Tuning a nanobody against streptococcal alanine-tRNA ligase

How does a binder grip a surface that mixes very small side chains with charged ones? This site on alanine-tRNA ligase from Streptococcus posed that problem. Its glycines and alanines offered little to wrap around, while its aspartates, arginines and lysines would be costly to bury without polar partners.

Target sequence: MKEKAAAAAAGDVFKNVQEANGHRYIASQVSVSDAGALRTFADNWKQKDYSDVLVLVAAIGDKVNVLVASKTKDVHAGNVIKELAPIVDGRGGGKPDMAMAGGSNQAKIQELLDAVAGKL

Starting nanobody (VHH): EVQLVESGGGLVQPGGSLTLSCAASGSISSFDLMAWYRQAPGKKRELVAGITRSGTAVYMDSVKGRFTISRDNAKNSVYLQMNSLRAEDTAVYYCAAFRMGGEYEEYWGQGTLVTVSS

This is the structural model for those sequences.
Amino acid sequence: MKEKAAAAAAGDVFKNVQEANGHRYIASQVSVSDAGALRTFADNWKQKDYSDVLVLVAAIGDKVNVLVASKTKDVHAGNVIKELAPIVDGRGGGKPDMAMAGGSNQAKIQELLDAVAGKL
Amino acid sequence: EVQLVESGGGLVQPGGSLTLSCAASGSISSFDLMAWYRQAPGKKRELVAGITRSGTAVYMDSVKGRFTISRDNAKNSVYLQMNSLRAEDTAVYYCAAFRMGGEYEEYWGQGTLVTVSS
């Protein structure tokens, strides 16, 4: 039996759209081997109207990488990152439309994903 | 601060090939992603191809099988081999570099024009 490939298509990542505080959002953990791949997911997300906000988390080695992207002026990606990053013992920042963080607490990834709704 | 300079753009017929080069003013080995973006007139800038620090390449669907991204850390350079060019590939192509985690950093080149026309 072949293991599931970690290279799921970007569209599969963007299927589970949720809603909070009037914003459609995606919050998902992705399997990538490099932090750079998270940025490419955000670029793909920008090409279609999948959601207003994107939050991706990846466990890479013993670290956690978090990306937030926003298409709406009502949600500042940099501010959301600053609120989410401490959950995984991390730091980060960015611009209103895109921000990233690095952290170390892989045990808290699901807690971070669950917290997204309250930070929008 | 790192400066990125693109070269290799020009006019080419449909079906032709071009190689774009991106030369960095400093080491590129620490960037988490080096990438090529393009922007056609009246359109949003879009990712064309990216290559991670570990050498994993990603491509937009429309260029898969036609374009190849590569990096040479020793020469602080990133390349985009573009084959089987189409009119739809006409755009200004930008090199970009990203450092992620701790301090988020992004650097952009000035762009190089690729025109695919008969």

Nothing was measured in a lab, so every structure and every effect here is a computed prediction. Residues are numbered sequentially along each chain, not by an antibody scheme. All mutations were in the nanobody, and each variant was built from and compared with the best design so far.

1. T52A changed a CDR2 threonine that hydrogen-bonded to target D34 and packed against target D34 and G36. The variant ranked far worse and was dropped. No reliable binding pose emerged, but alanine lacks both the hydroxyl and the branching methyl of threonine, so it probably gave up the bond and the close fit together.

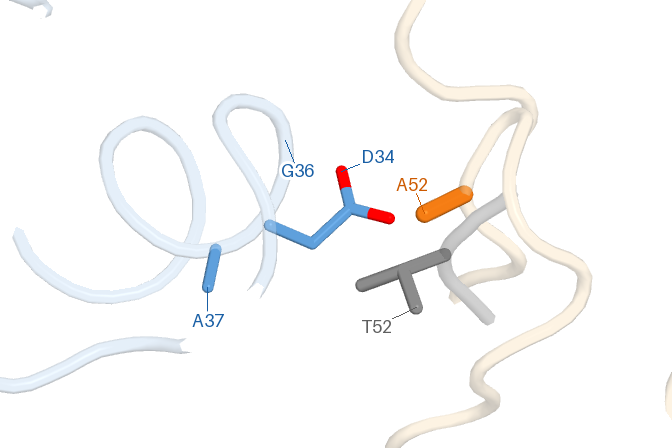
T52A beside target D34, G36 and A37, with the old side chain in gray, the new one in orange and target residues in blue. In every panel, a dashed line is a polar contact in that particular model; the text follows the consensus of the predictions, so the two can differ.

2. T52S replaced the same threonine, which lay against target D34 and G36. The predicted effect was negative, and T52 stayed. Serine kept the hydrogen bond to D34 but lost the packing, and binder L33 also slipped away from target G36. This suggests that the threonine's methyl mattered as well as its hydroxyl.

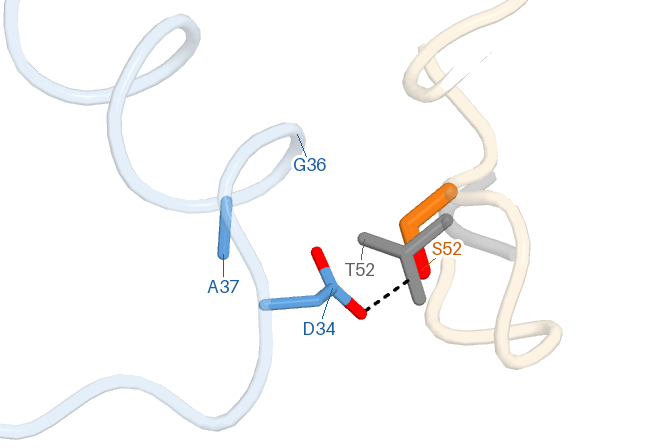
T52S with target D34, G36 and A37.

3. S54D, V58L and E106K came together. In CDR2, S54 had hydrogen-bonded to target D34 and V58 had rested on target T40, while E106 in CDR3 had formed salt bridges with target R39 and K95. Computed binding fell steeply, and the set was discarded. The complex could not be modelled with confidence. Repulsion is plausible, since both D54 and K106 would have faced like charges, but no single mutation can be blamed.

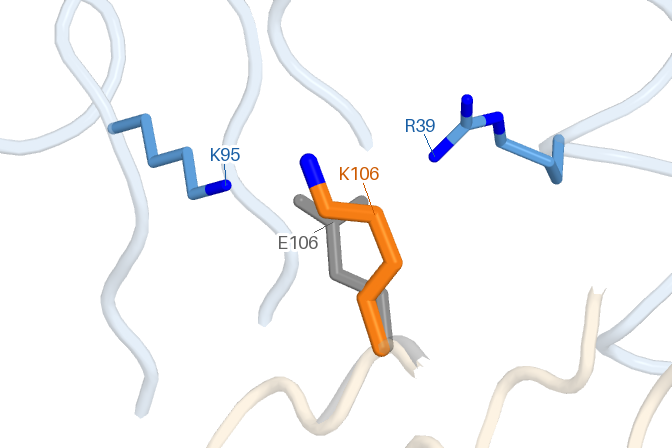
E106K near target R39 and K95, with the variant laid onto the earlier design's pose.

4. S54D was combined with G101V and Y104K. Binder S54 had bonded to target D34, G101 had grazed target A101 and G102, and Y104 had hydrogen-bonded to target R39 while lying on target M100. The trio was predicted to be very harmful and was not kept. It gave no dependable pose. An acid beside target D34 or a lysine beside target R39 could have been responsible, as could a CDR3 loop stiffened by losing a glycine.

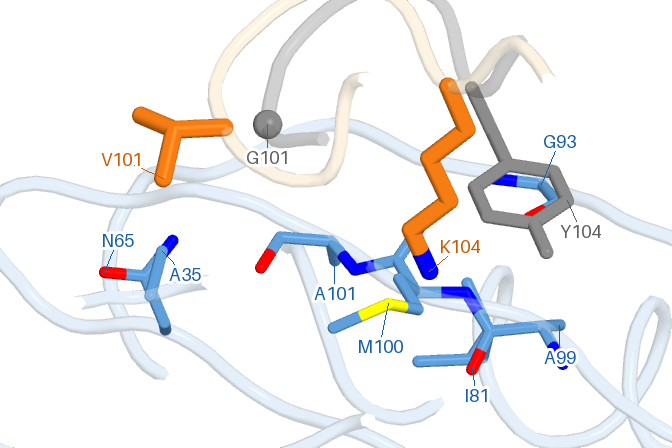
Y104K and G101V, overlaid on the earlier design's pose, with target residues including G93, M100 and A101.

5. T52N put an amide in place of the threonine that contacted target D34 and G36. It ranked far below the starting design, which remained the best so far. There was no trustworthy pose to inspect. Asparagine can form hydrogen bonds, so polarity alone was apparently not enough, and the position seemed to need threonine's compact, branched shape.

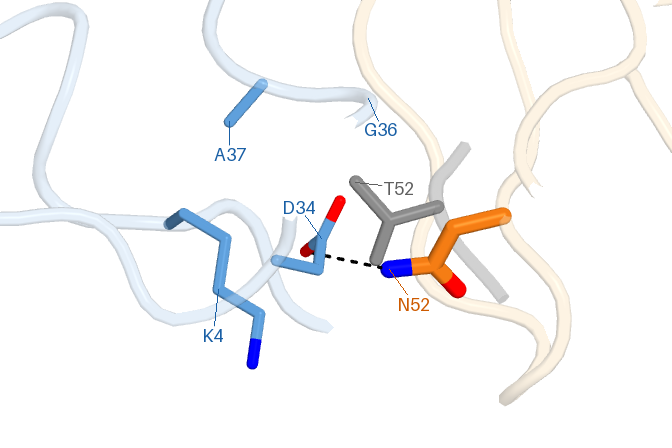
T52N among target K4, D34, G36 and A37.

6. S54R lengthened the serine that hydrogen-bonded to target D34. It was predicted to be harmless but brought no gain, so S54 stayed. The arginine bonded to the backbone of target S33 and leaned on D34, apparently trading one interaction for others of similar worth.

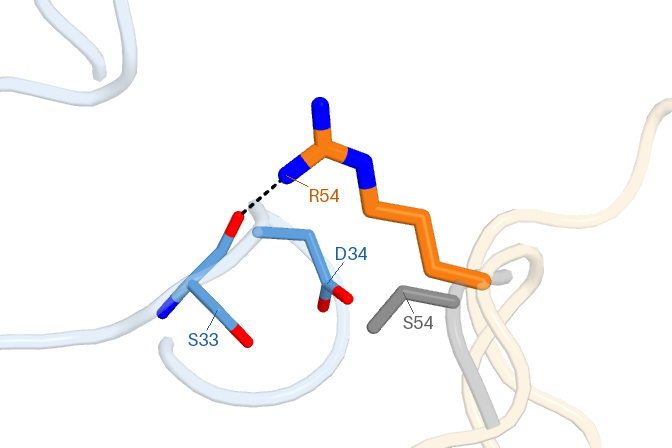
S54R next to target S33 and D34.

7. T56H altered a CDR2 residue that only brushed target S33 and D34. The ranking hardly moved, and the mutation was left behind. Histidine made just a glancing contact with D34, as might be expected at the rim of an interface.

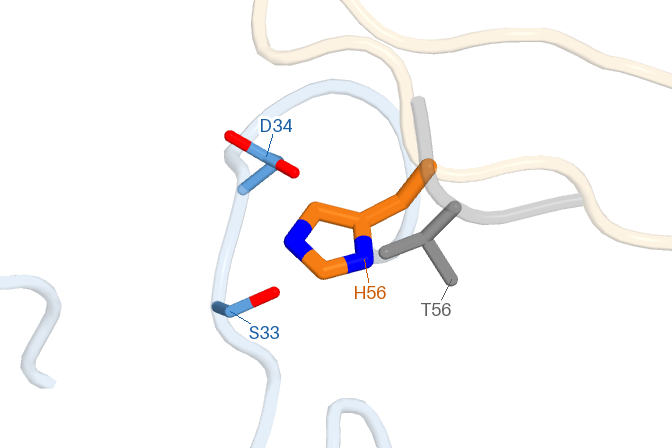
T56H with target S33 and D34.

8. M100L changed a CDR3 methionine that packed against target A35, G36 and the target's own M100. Computed binding went up, making this the best design so far. Leucine kept the contacts with target A35 and M100 and touched R39 in place of G36, although binder E106 lost its salt bridge to R39. The shorter, less flexible side chain may have fitted this shallow patch more neatly.

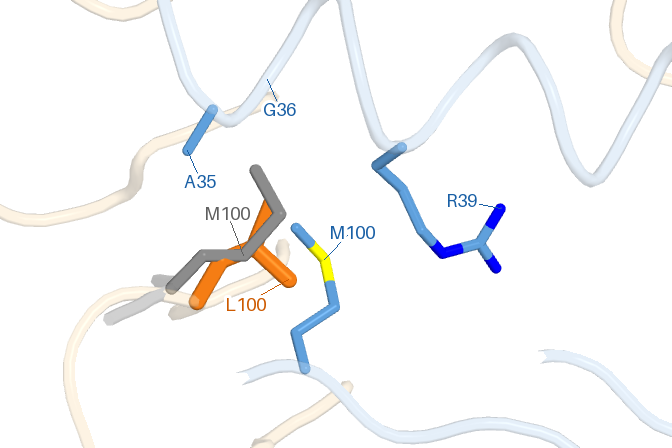
Binder M100L against target A35, G36, R39 and M100.

9. D32Q, G101H and Y104I were added to the M100L design. Binder D32 and G101 had skimmed target G36 and G102, respectively, whereas Y104 had bonded to target R39 and covered target G94, M98 and M100. The predicted effect was strongly negative, and none was retained. Q32 remained peripheral, H101 found no steady partner, and I104 reached only target M100. Binder L100 also lost its packing on target A35 and R39, and new contacts elsewhere did not compensate. Losing the tyrosine is a likely cause, though this variant did not isolate it.

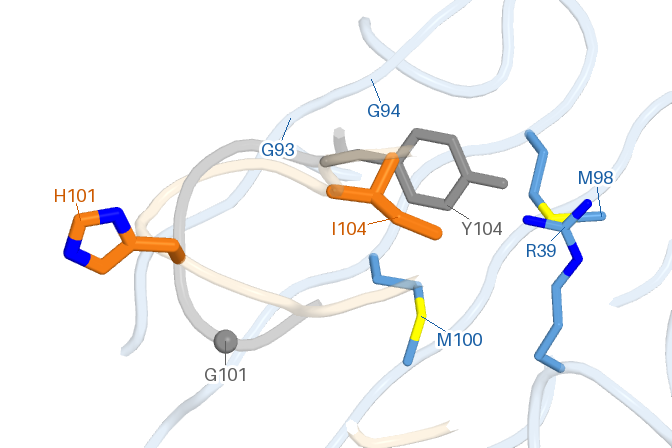
Y104I and G101H with target R39, G93, G94, M98 and M100.

10. F98M replaced a CDR3 phenylalanine that lay against target R39. The variant ranked worse and was set aside. Methionine still touched R39, and other contacts shifted both ways: binder E106, for example, regained its salt bridge to target R39 but stopped packing on K95. A flat ring may suit arginine better, but the contacts do not clearly explain the drop.

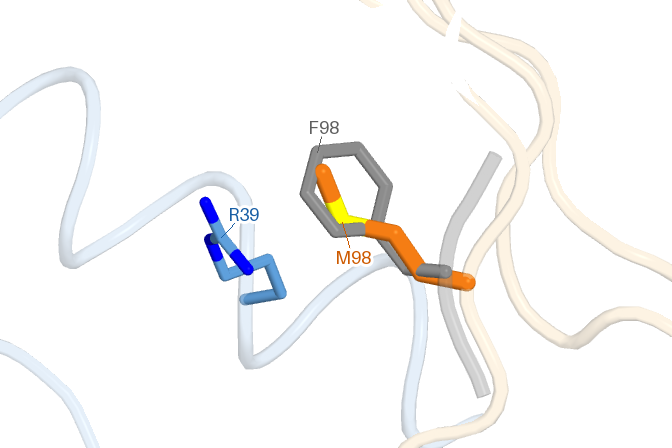
Binder F98M beside target R39.

11. D32H swapped a CDR1 aspartate that made only faint contact with target G36. Computed binding was essentially unchanged, so D32 remained. Histidine sat loosely near target A35 and G36, and binder V58 lost touch with target T40. The negative charge at position 32 seemed to matter little.

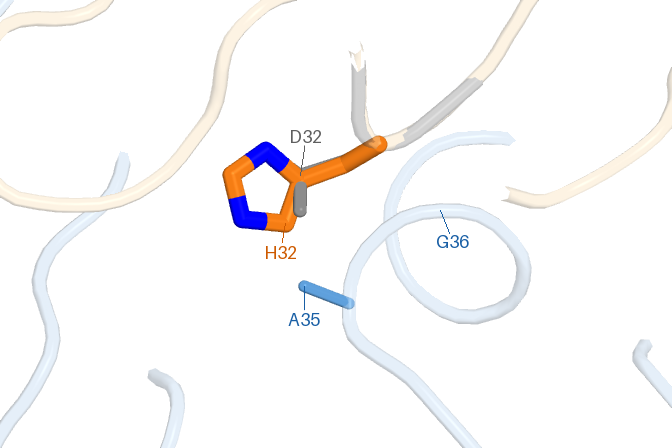
D32H near target A35 and G36.

12. Y104V shortened the tyrosine that spanned target R39, G94, M98 and M100. This mutation was expected to hurt badly and was rejected. Valine held on to target M100 alone, and binder E106 no longer packed on target K95. A small aliphatic group presumably could neither cover the strand surface nor bond to the arginine.

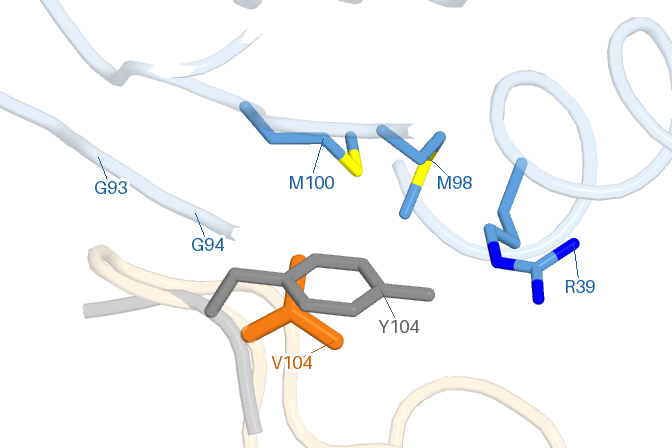
Y104V with target R39, G93, G94, M98 and M100.

13. M34L changed a CDR1 residue with no lasting target contact. The predicted effect was neutral, and the mutation was not carried forward. Leucine likewise stayed out of the interface, and the loss of packing between binder V58 and target T40 had no evident cost.

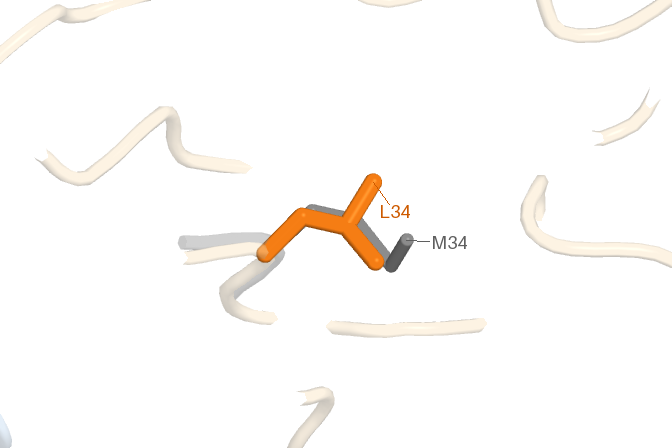
Binder M34L, with no target residue close enough to be drawn.

14. Y104F removed only the hydroxyl from the tyrosine that bonded to target R39 and lay across target G94, M98 and M100. Computed binding dropped sharply, so Y104 stayed. Of those partners, phenylalanine kept just M100, and binder E106 again lost its packing on target K95. A ring alone was evidently insufficient, and the hydroxyl may have helped seat it against the strands.

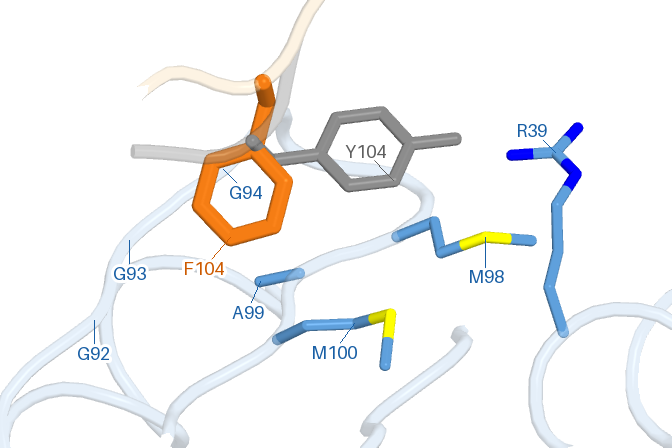
Y104F with target residues including R39, G94, M98 and M100.

15. V58I, F98M and G101D were made together. Binder V58 had rested on target T40 and F98 on target R39, while G101 had scarcely reached target G102. The variant ranked better and became the best design so far. I58 touched target A37 as well as T40, binder M98 stayed on R39, and D101 gained a salt bridge to target K63 and a hydrogen bond to target N65. Among other shifts, binder Y104 lost its bond to target R39 but added packing on G93, and E106 recovered its R39 salt bridge. Because F98M alone had been unfavorable, the gain probably came from I58, D101 or the combination.

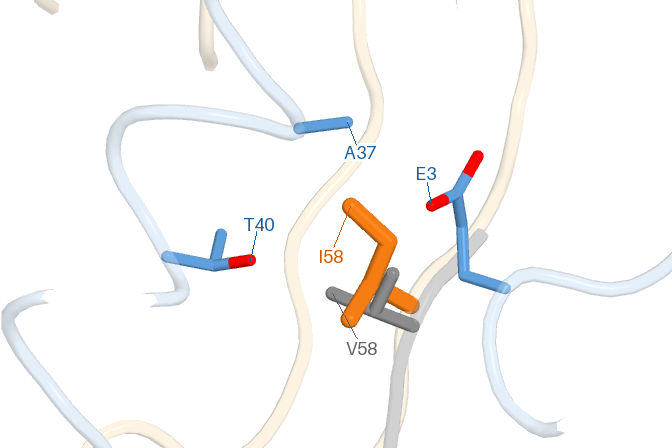
V58I with target E3, A37 and T40.

16. E103V replaced a CDR3 glutamate that formed a salt bridge with target R91 in the new design. The mutation was predicted to be helpful and was kept. Valine only grazed target M100, but binder Y104 regained its hydrogen bond to target R39. An exposed salt bridge is often worth little, and giving this one up may have let the loop position the tyrosine better.

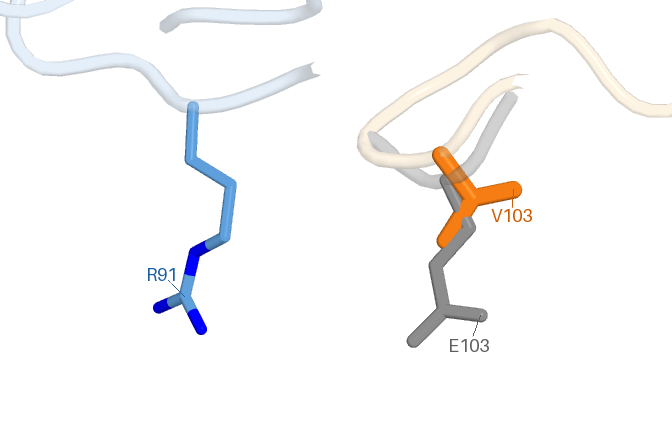
E103V and target R91.

That last variant was the best overall. It carried V58I, F98M, M100L, G101D and E103V, ranked far better than the starting nanobody, and had a confidently predicted interface.

Final sequence: EVQLVESGGGLVQPGGSLTLSCAASGSISSFDLMAWYRQAPGKKRELVAGITRSGTAIYMDSVKGRFTISRDNAKNSVYLQMNSLRAEDTAVYYCAAMRLDGVYEEYWGQGTLVTVSS

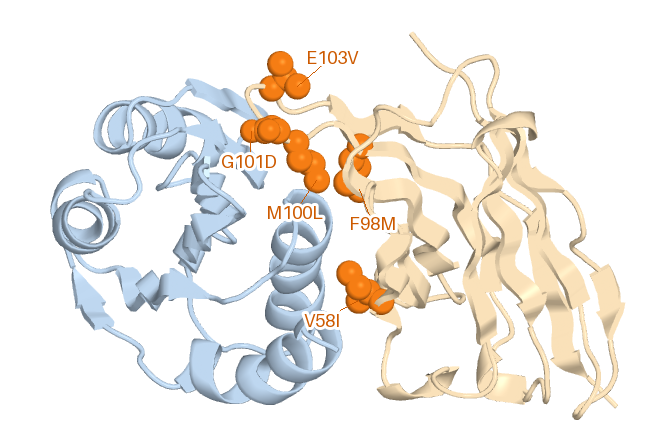
The whole final complex, with the target in pale blue, the binder in pale orange and the side chains that differ from the start as orange spheres.

The predictions favored a binder anchored by T52 and Y104. Threonine supplied a hydroxyl for target D34 and a close fit against G36, while tyrosine covered the strands around target G94, M98 and M100 and could bond to R39. Every replacement tried at either position ranked lower, even the closely related serine and phenylalanine.

Around those anchors, the predictions favored leucine at binder position 100, against target A35, R39 and M100, and valine over glutamate at 103. Isoleucine at 58 and an aspartate at 101 facing target K63 and N65 were supported only as part of a group. Binder L33, Y37 and L47 lined the target helix from G36 to D43 but were never varied, whereas positions 32, 34, 54 and 56 each tolerated a substitution without benefit. On weaker evidence from combined mutations, the predictions also argued against placing like charges together, whether an acid at binder position 54 beside target D34 or a lysine at 104 or 106 near target R39 and K95.